Engineer: The target is a bacterial HTH hxlR-type domain-containing protein: MPTDPPSDISDVSLPARHILAIIGDKWTTIVLYCLSIREHRRLNELQRHIPDISRKMLIQTLRKLERDGLLERTVYHQVPPKTEYRLTNDGRKLREAITWLCEWGAINRELIDRIMKARAT

The starting antibody Fv, numbered sequentially along each chain, is: VH: QVQLVQSGAEVKKPGASVKVSCKASGYNFTLYAINWMRQAPGQGLEWMGWISKLFNQTTYADKFQGRVTFTLDTSISTAYMELSRLRSDDTAVYYCARNLNPFRVLGGLSIWGQGTLVTVSS VL: DVVMTQSPLSLPVTLGQPASISCRSSQSLVNYFGISMLHWYLQKPGQSPQLLIYEASNRASGVPDRFSGSGSGTDFTLKISRVEAEDVGVYYCMQTVNAKHTFGQGTKLEIK

The predicted pose of the binder on its target:
């Protein structure tokens, strides 16, 4: 808990809006999760575990996450070159928050289904 | 070492209640859900439900809704399962088990208690 | 409720030979992350169940690599490449795709 109260409600809500924009991308959350459950991953391994993602989209997602400092890419200089991805400490922290939220949704599936059904009508 | 230790065997009459304890050690108790299962003699495993302090939620299998209550005493890292209005077909070994990963309710059950035999006979 | 169906229910196997156990669910077990929430347990005679495989294909700590899991969605298989005497017991699949979990009926593996 901060020692000082927020100056206004917009100060308190701004980080939440930013994090919601980051995690609102379907592929971001799926890639973060897959990187966390197995050691260092190559592109082909990630593609195999996420069959619905195109190779182009997977590369774009990995580049975005690398730029954000949430994962790191290691290139092994061999023939042919070997590239592996793994989460940074920041990436692992964000993955845990995402996992908690998705877990909550799964255990409260009836509530989520009712909300989505109401919105479709 | 991570372990779950259950209370000892019990003999009960029909209509009574039984409360089985499951004491956890070696890990942060509040971060993991506790599941309860039972196994009647010669039969398969039956899931009874789970309780999670972290999610502040309890889920019971429909078959046991209204007869079973799960509670936690976090000060002594102990989970309890109480089954009321016992019948002879409640005779079973009762197990508690912990989820593999912290912050999760859904997943494999990596740590199991030794089981508690509850016999219901007149 | 998600119904889990195992086959066979009884599996006599010769030592050193492979064994295969099937588990089928009445609905998809794929979660939001694309992970099949299907787990395998072995209950040896007189013991508590122990986790063998989690999330369809991951071996739990200490489980020999002769055990492997495969499948996704609704159809899953546990394989033992070479059965050893210590593998005797009852094998269960269990789904945890939602709040209410269910076990399969169990498959009793015996050495013949």
């Amino acid at each position: 808990m901060p020692t000082d109260p927020p100056s206004d409600i917009s100060d308190v809500s701004l980080p939440a809006r930013h994090i919601l924009a980051i995690i609102g991308d379907k592929w971001t959350t799926i890639v973060l999760y897959c990187l966390s459950i197995r050691e260092h991953r190559r592109l082909n391994e990630l593609q195999r575990h996420i069959p619905d993602i195109s190779r182009k989209m997977l590369i774009q997602t990995l580049r975005k996450l690398e730029r954000d400092g949430l994962l790191e890419r290691t290139v092994y200089h061999q023939v042919p070159p070997k590239t592996e991805y793994r989460l940074t400490n920041d990436g692992r922290k964000l993955r845990e928050a995402i996992t908690w939220l998705c877990e909550w949704g799964a255990i409260n599936r009836e509530l989520i289904d009712r909300i989505m059904k109401a919105r479709a009508t | 070492q991570v372990q779950l230790v259950q209370s000892g065997a019990e003999v009960k009459k029909p209509g009574a209640s039984v409360k089985v304890s499951c004491k956890a050690s070696g890990y942060n108790f509040t971060l993991y859900a506790i599941n309860w299962m039972r196994q009647a003699p010669g039969q398969g495993l039956e899931w009874m439900g789970w309780i999670s302090k972290l999610f502040n939620q309890t889920t019971y299998a429909d078959k046991f809704q209204g007869r079973v209550t799960f509670t936690l005493d976090t000060s002594i890292s102990t989970a309890y399962m109480e089954l009321s209005r016992l019948r002879s077909d409640d005779t079973a070994v009762y197990y508690c088990a912990r989820n593999l990963n912290p912050f999760r309710v859904l997943g494999g059950l990596s740590i199991w208690g030794q089981g508690t035999l509850v016999t219901v006979s007149s | 409720d998600v119904v889990m169906t195992q086959s066979p229910l009884s599996l006599p196997v010769t030592l050193g030979q492979p064994a295969s156990i099937s588990c089928r669910s009445s609905q998809s077990l794929v979660n939001y992350f694309g992970i099949s929430m299907l787990h395998w347990y072995l209950q040896k005679p007189g013991q508590s169940p122990q986790l063998l495989i989690y999330e369809a294909s991951n071996r739990a700590s200490g489980v020999p690599d002769r055990f492997s899991g495969s499948g996704s969605g609704t159809d899953f298989t546990l394989k033992i490449s070479r059965v050893e005497a210590e593998d005797v017991g009852v094998y269960y699949c269990m789904q945890t795709v939602n709040a209410k979990h269910t076990f399969g009926q169990g498959t009793k593996l015996e050495i013949k």

Analyst: No binder here has been made or assayed, so structures and outcomes alike are predictions.

Engineer: What happens with heavy-chain p.Leu54Ala/light-chain p.Ser36Asn?

Analyst: Predicted affinity is about the same, so the starting design remains the incumbent. Heavy-chain Leu54 in CDR-H2 only grazes target Trp100, as does alanine. Light-chain position 36 in CDR-L1 makes no consistent contact with either side chain.

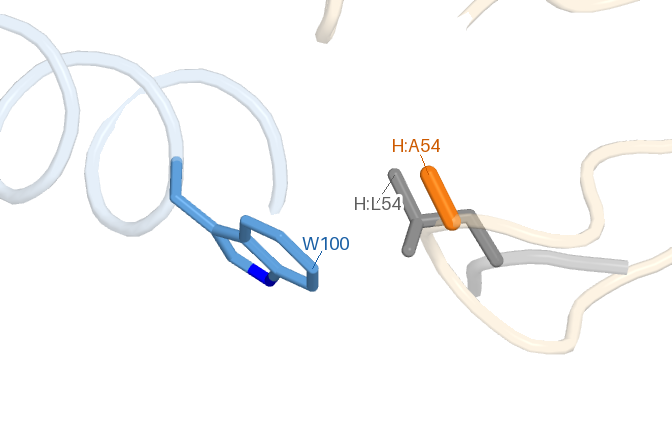
Heavy-chain p.Leu54Ala beside target Trp100, with the old side chain gray, the new one orange and the target blue. Only one of the repeated predictions is pictured each time, with dashes for its possible hydrogen bonds; the discussion ignores those that don't recur across predictions.

Engineer: And heavy-chain p.Leu54Gln/p.Asn101Gly?

Analyst: This variant comes out ahead in the prediction and becomes the incumbent. Gln54 rests against target Trp100, which leucine only brushes. In CDR-H3, Gly101 lightly meets target Ile37, whereas asparagine has no stable partner. The antibody also shifts: heavy-chain Leu100 and Arg104 reach target Ile37, heavy-chain Leu106 reaches target Ala106, and light-chain Ala99 leaves target Ile107. Glycine may let the loop settle differently, but neither change can take the credit alone.

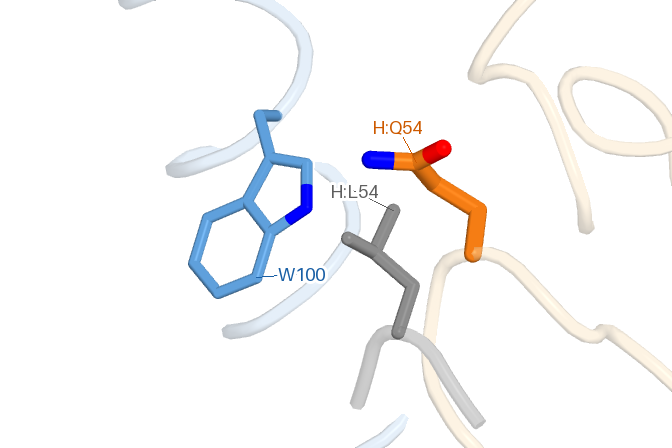
Heavy-chain p.Leu54Gln beside target Trp100.

Engineer: What does heavy-chain p.Leu106Arg do?

Analyst: It is expected to reduce affinity. This CDR-H3 leucine lies against target Ala106 and Ile107 and makes a backbone hydrogen bond to target Glu103. Arginine forms a salt bridge with that glutamate but gives up the backbone bond and the Ile107 contact, while heavy-chain Arg104 loses its own bridge to Glu103. The two arginines seem to compete for one acid.

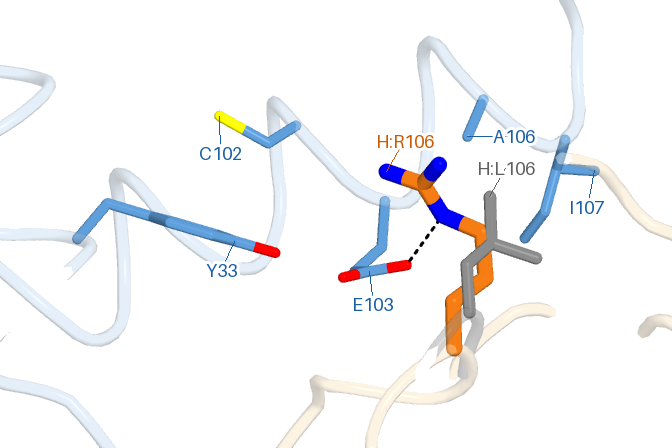
Heavy-chain p.Leu106Arg with target Glu103, Ala106 and Ile107.

Engineer: How does light-chain p.Ile35Val fare?

Analyst: It is a predicted loss. Ile35 in CDR-L1 nestles against target Tyr33 and His49. Valine, one carbon smaller, may reach those rings less well, but the variant cannot be placed reliably on the target, so that is conjecture.

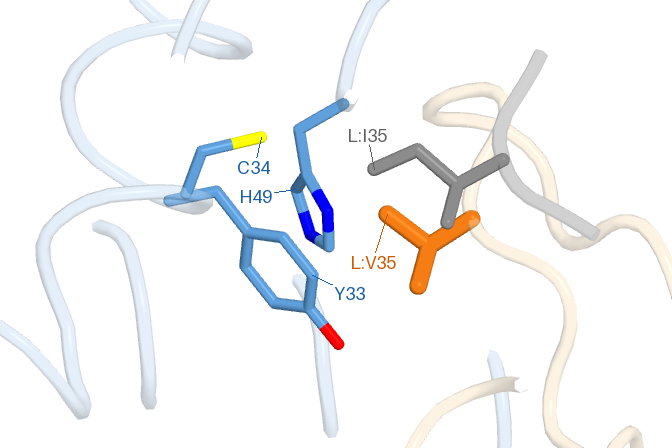
Light-chain p.Ile35Val with target Tyr33, Cys34 and His49.

Engineer: What about light-chain p.Glu55Asn?

Analyst: It comes out behind in the prediction. Glu55 in CDR-L2 touches and hydrogen-bonds to target His49, while the shorter, neutral asparagine finds no lasting contact. Heavy-chain Leu100 also leaves target Ile37, and heavy-chain Arg104 loses its hydrogen bond and packing with target Tyr33. Light-chain Ala99 regains target Ile107, apparently too little to compensate.

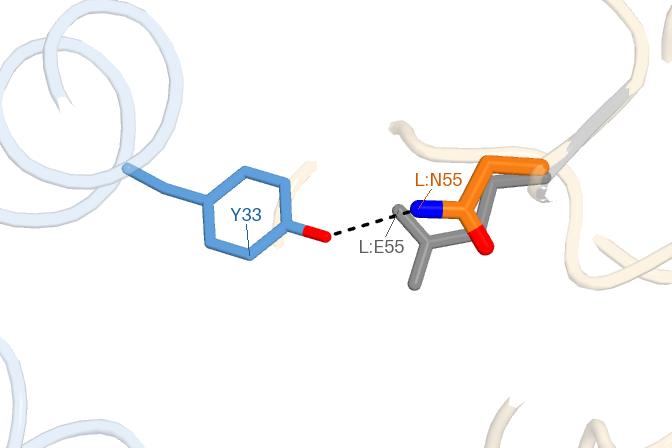
Light-chain p.Glu55Asn and target Tyr33, with the old binder overlaid on the new pose.

Engineer: Suppose the changes are heavy-chain p.Phe103Gly/p.Arg104Leu.

Analyst: Together they are expected to reduce affinity. In the incumbent's CDR-H3, Phe103 covers target Glu96, Thr99 and Trp100. Its neighbor Arg104 hydrogen-bonds to target Tyr33 and Ser36, lies along Ile37 and Thr99, and pairs with the charge of Glu103. The variant has no dependable modelled position. Losing both the ring and the charge plausibly explains this, though their shares are unknown.

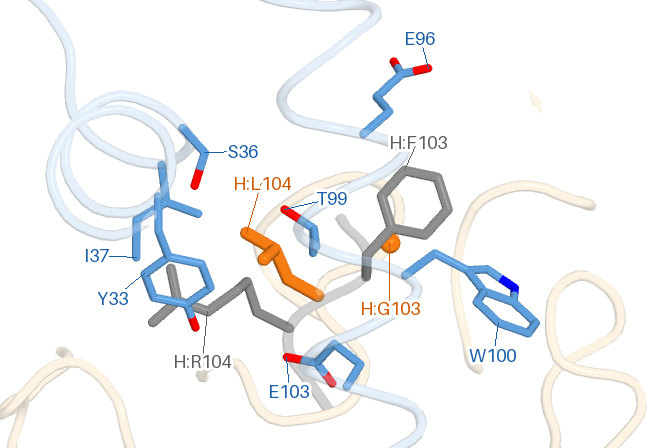
Heavy-chain p.Phe103Gly/p.Arg104Leu with target Tyr33, Ser36, Thr99, Trp100 and Glu103.

Engineer: How does light-chain p.Ile35Thr/p.Glu55Tyr compare?

Analyst: The prediction puts it behind the incumbent. Both original residues meet target His49, and Ile35 also meets target Tyr33. Threonine is smaller and more polar than isoleucine, and tyrosine replaces an acid with a bulky ring. Either could disturb this patch, but the complex is too uncertain to assign new contacts.

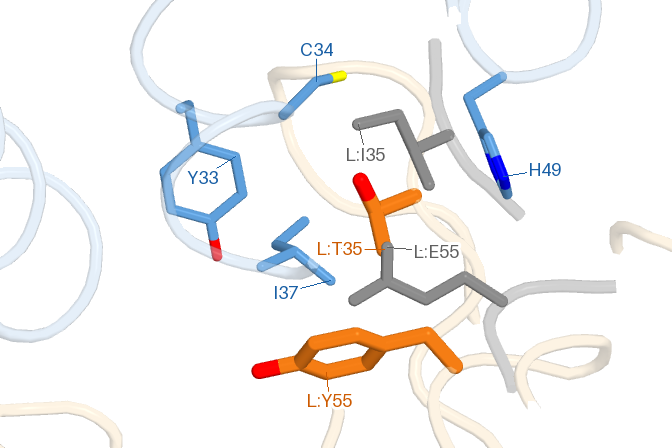
Light-chain p.Ile35Thr/p.Glu55Tyr with target Tyr33, Cys34, Ile37 and His49.

Engineer: And heavy-chain p.Arg104Tyr/p.Leu106Ile?

Analyst: That pair gives a predicted loss. Tyr104 still lies against target Tyr33 and Ile37 but lacks arginine's hydrogen bonds and its salt bridge to target Glu103. Ile106 preserves leucine's contacts and adds packing against that glutamate. Farther off, light-chain Asn58 loses its hydrogen bond to target Arg41. The missing arginine looks the likelier cause, although this variant does not isolate it.

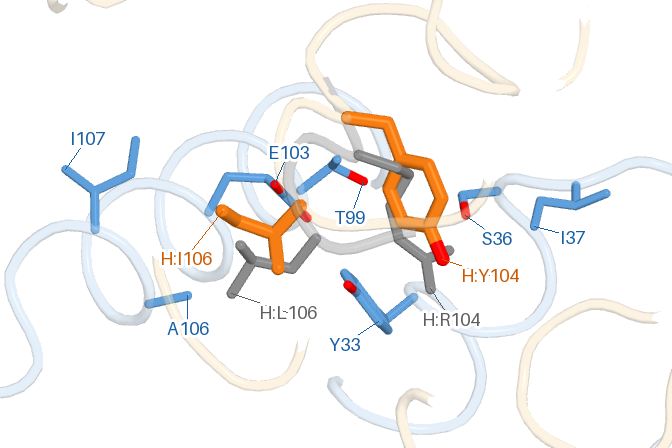
Heavy-chain p.Arg104Tyr/p.Leu106Ile with target Tyr33, Ile37, Glu103, Ala106 and Ile107.

Engineer: What comes of light-chain p.Asn58Trp?

Analyst: The prediction is roughly level, and the incumbent stays. Asn58 in CDR-L2 hydrogen-bonds to target Arg41 and touches His49. Tryptophan spreads across target Arg41, Glu45 and His49, bonding to the histidine instead. Light-chain Tyr54 and Ser57 gain hydrogen bonds to target Arg41 and His49, respectively. The contacts do not explain why this broader footprint brings no advantage.

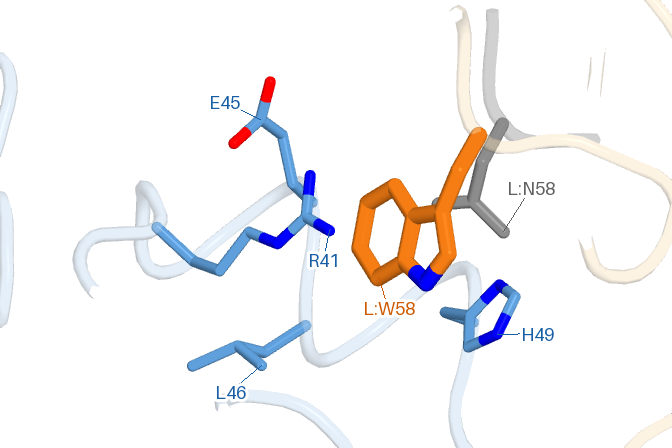
Light-chain p.Asn58Trp with target Arg41, Glu45, Leu46 and His49.

Engineer: What about heavy-chain p.Val105Tyr/light-chain p.Glu55Gln?

Analyst: The predicted loss is large. Heavy-chain Val105 in CDR-H3 makes a backbone hydrogen bond to target Glu103 and leans on Ile107, while light-chain Glu55 engages target His49. No trustworthy arrangement emerges for the variant. Tyrosine may crowd the loop's close approach to the helix, and glutamine removes a charge beside the histidine, so either or both could be responsible.

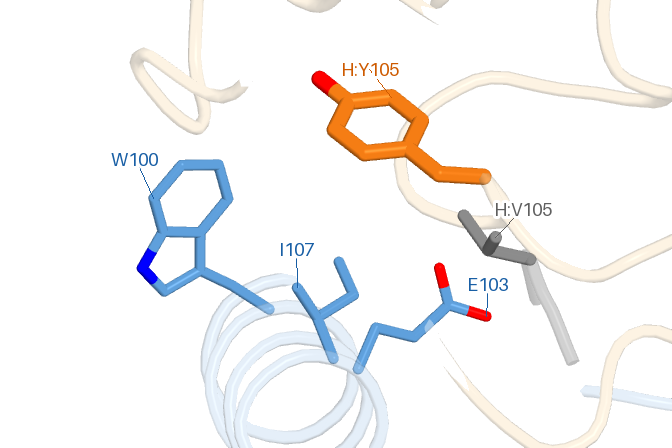
Heavy-chain p.Val105Tyr with target Trp100, Glu103 and Ile107.

Engineer: How does heavy-chain p.Leu100Thr/p.Phe103Ser do?

Analyst: It is expected to reduce affinity. These CDR-H3 residues supply hydrophobic surface, leucine against target Ile37 and phenylalanine against target Glu96, Thr99 and Trp100. Small hydroxyl-bearing side chains probably cannot replace that surface, though their contacts are unknown because the variant's placement is unreliable.

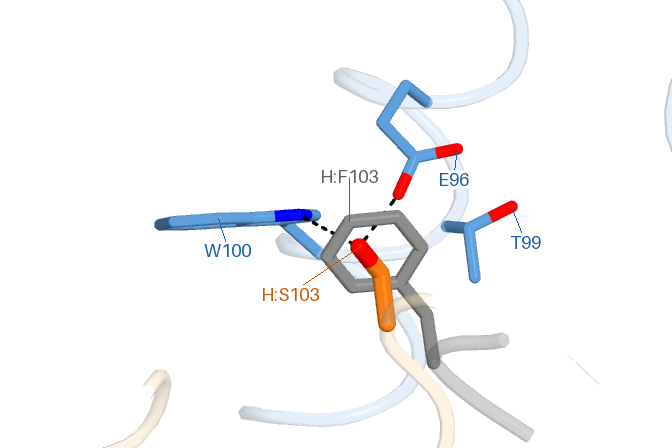
Heavy-chain p.Phe103Ser with target Glu96, Thr99 and Trp100.

Engineer: And heavy-chain p.Phe103Val/light-chain p.Glu55Leu?

Analyst: This variant falls behind in the prediction. Heavy-chain Val103 keeps target Thr99 and Trp100 but misses Glu96. Light-chain Leu55 trades the bond to target His49 for contact with Ile37. As with asparagine there, heavy-chain Leu100 and Arg104 let go of target Ile37 and Tyr33, respectively, and light-chain Ala99 regains target Ile107. That repetition suggests light-chain Glu55 helps orient the antibody. Heavy-chain Arg104 also approaches target Arg95, which may repel it.

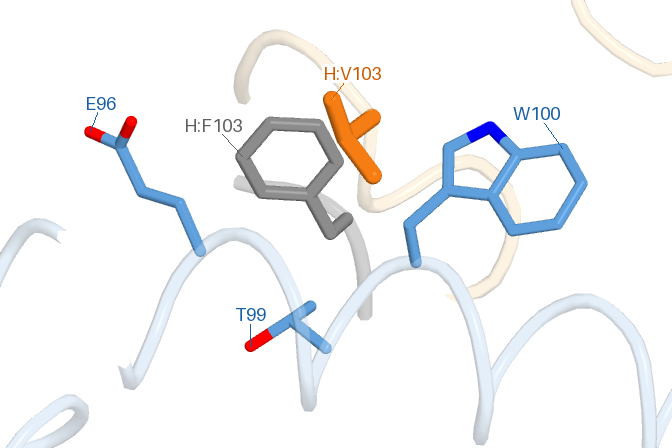
Heavy-chain p.Phe103Val with target Glu96, Thr99 and Trp100.

Engineer: What happens with heavy-chain p.Pro102Lys/p.Leu106Met?

Analyst: The pair is expected to enhance affinity, making this variant the incumbent. Pro102 in CDR-H3 only skims target Ser36 and Thr99, whereas lysine reaches target Glu96 and forms a salt bridge. The flexible, uncharged Met106 retains the backbone bond to target Glu103 and the contacts with Ala106 and Ile107, and also lies against Glu103. The new charge has an acid of its own, which may explain the gain, but methionine could contribute too.

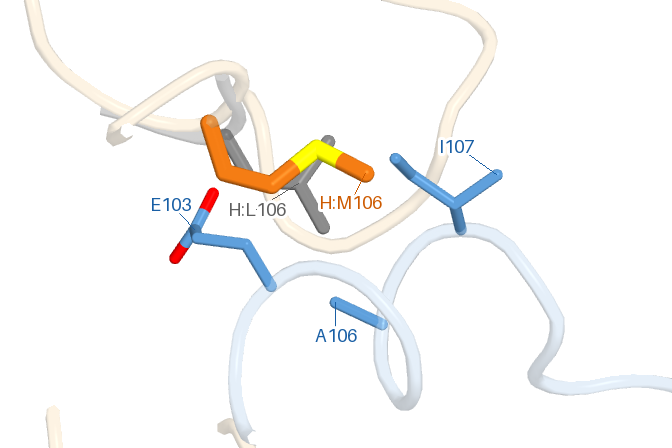
Heavy-chain p.Leu106Met with target Glu103, Ala106 and Ile107.

Engineer: How does light-chain p.Ala99Gln fare?

Analyst: It brings a predicted gain and is kept. In the incumbent, this CDR-L3 alanine has no persistent contact. The longer glutamine reaches target Ile107, resting against it and hydrogen-bonding to its backbone. That apparently outweighs the packing lost between heavy-chain Phe103 and target Glu96, and between heavy-chain Arg104 and target Glu103, whose salt bridge survives.

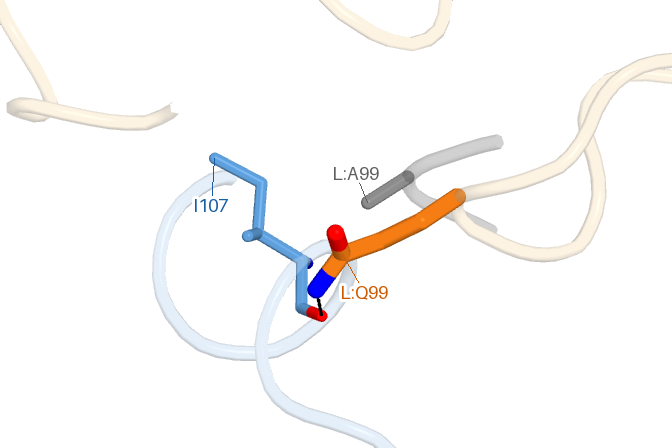
Light-chain p.Ala99Gln beside target Ile107.

Engineer: Which design is best overall?

Analyst: The one carrying heavy-chain p.Leu54Gln/p.Asn101Gly/p.Pro102Lys/p.Leu106Met and light-chain p.Ala99Gln. It comes out far ahead of the start in the prediction, with a confidently modelled interface. Its sequence is: VH: QVQLVQSGAEVKKPGASVKVSCKASGYNFTLYAINWMRQAPGQGLEWMGWISKQFNQTTYADKFQGRVTFTLDTSISTAYMELSRLRSDDTAVYYCARNLGKFRVMGGLSIWGQGTLVTVSS VL: DVVMTQSPLSLPVTLGQPASISCRSSQSLVNYFGISMLHWYLQKPGQSPQLLIYEASNRASGVPDRFSGSGSGTDFTLKISRVEAEDVGVYYCMQTVNQKHTFGQGTKLEIK

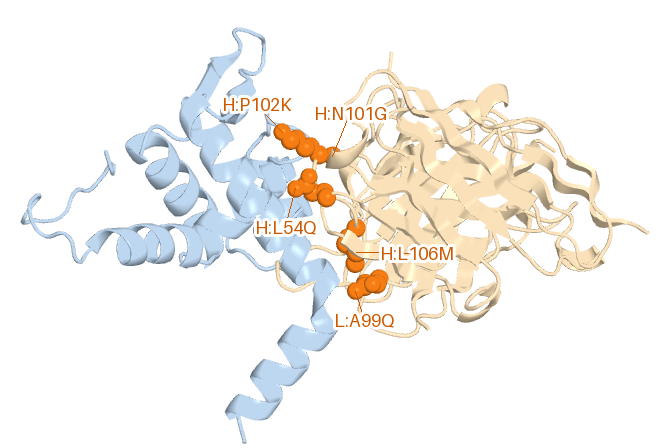
The whole final complex, with the target pale blue, the binder pale orange and side chains that differ from the start as orange spheres.

Engineer: What does this target want from a binder?

Analyst: The predictions favor a heavy-chain CDR-H3 with one positive side chain for each of two target acids: Lys102 for Glu96 and Arg104 for Glu103. Around them they favor hydrophobic heavy-chain residues, namely Leu100, an aromatic Phe103, a compact Val105 and methionine or leucine at 106, with the last two positions keeping their backbone bonds to target Glu103. Heavy-chain Trp50 and Phe55 cover target Ile107, though neither is varied, and heavy-chain Gln54 and Gly101 are supported only as a pair.

On the light-chain side, they favor hydrophobic Ile35 and acidic Glu55 around target His49, and a glutamine at 99 that can reach the backbone of target Ile107. They disfavor a competing arginine at heavy-chain 106 and shorter side chains at light-chain 35 or 55. Paired changes also argue against shrinking heavy-chain Phe103, neutralizing Arg104 or enlarging Val105. Extra bulk at light-chain 58 is tolerated but offers no predicted gain.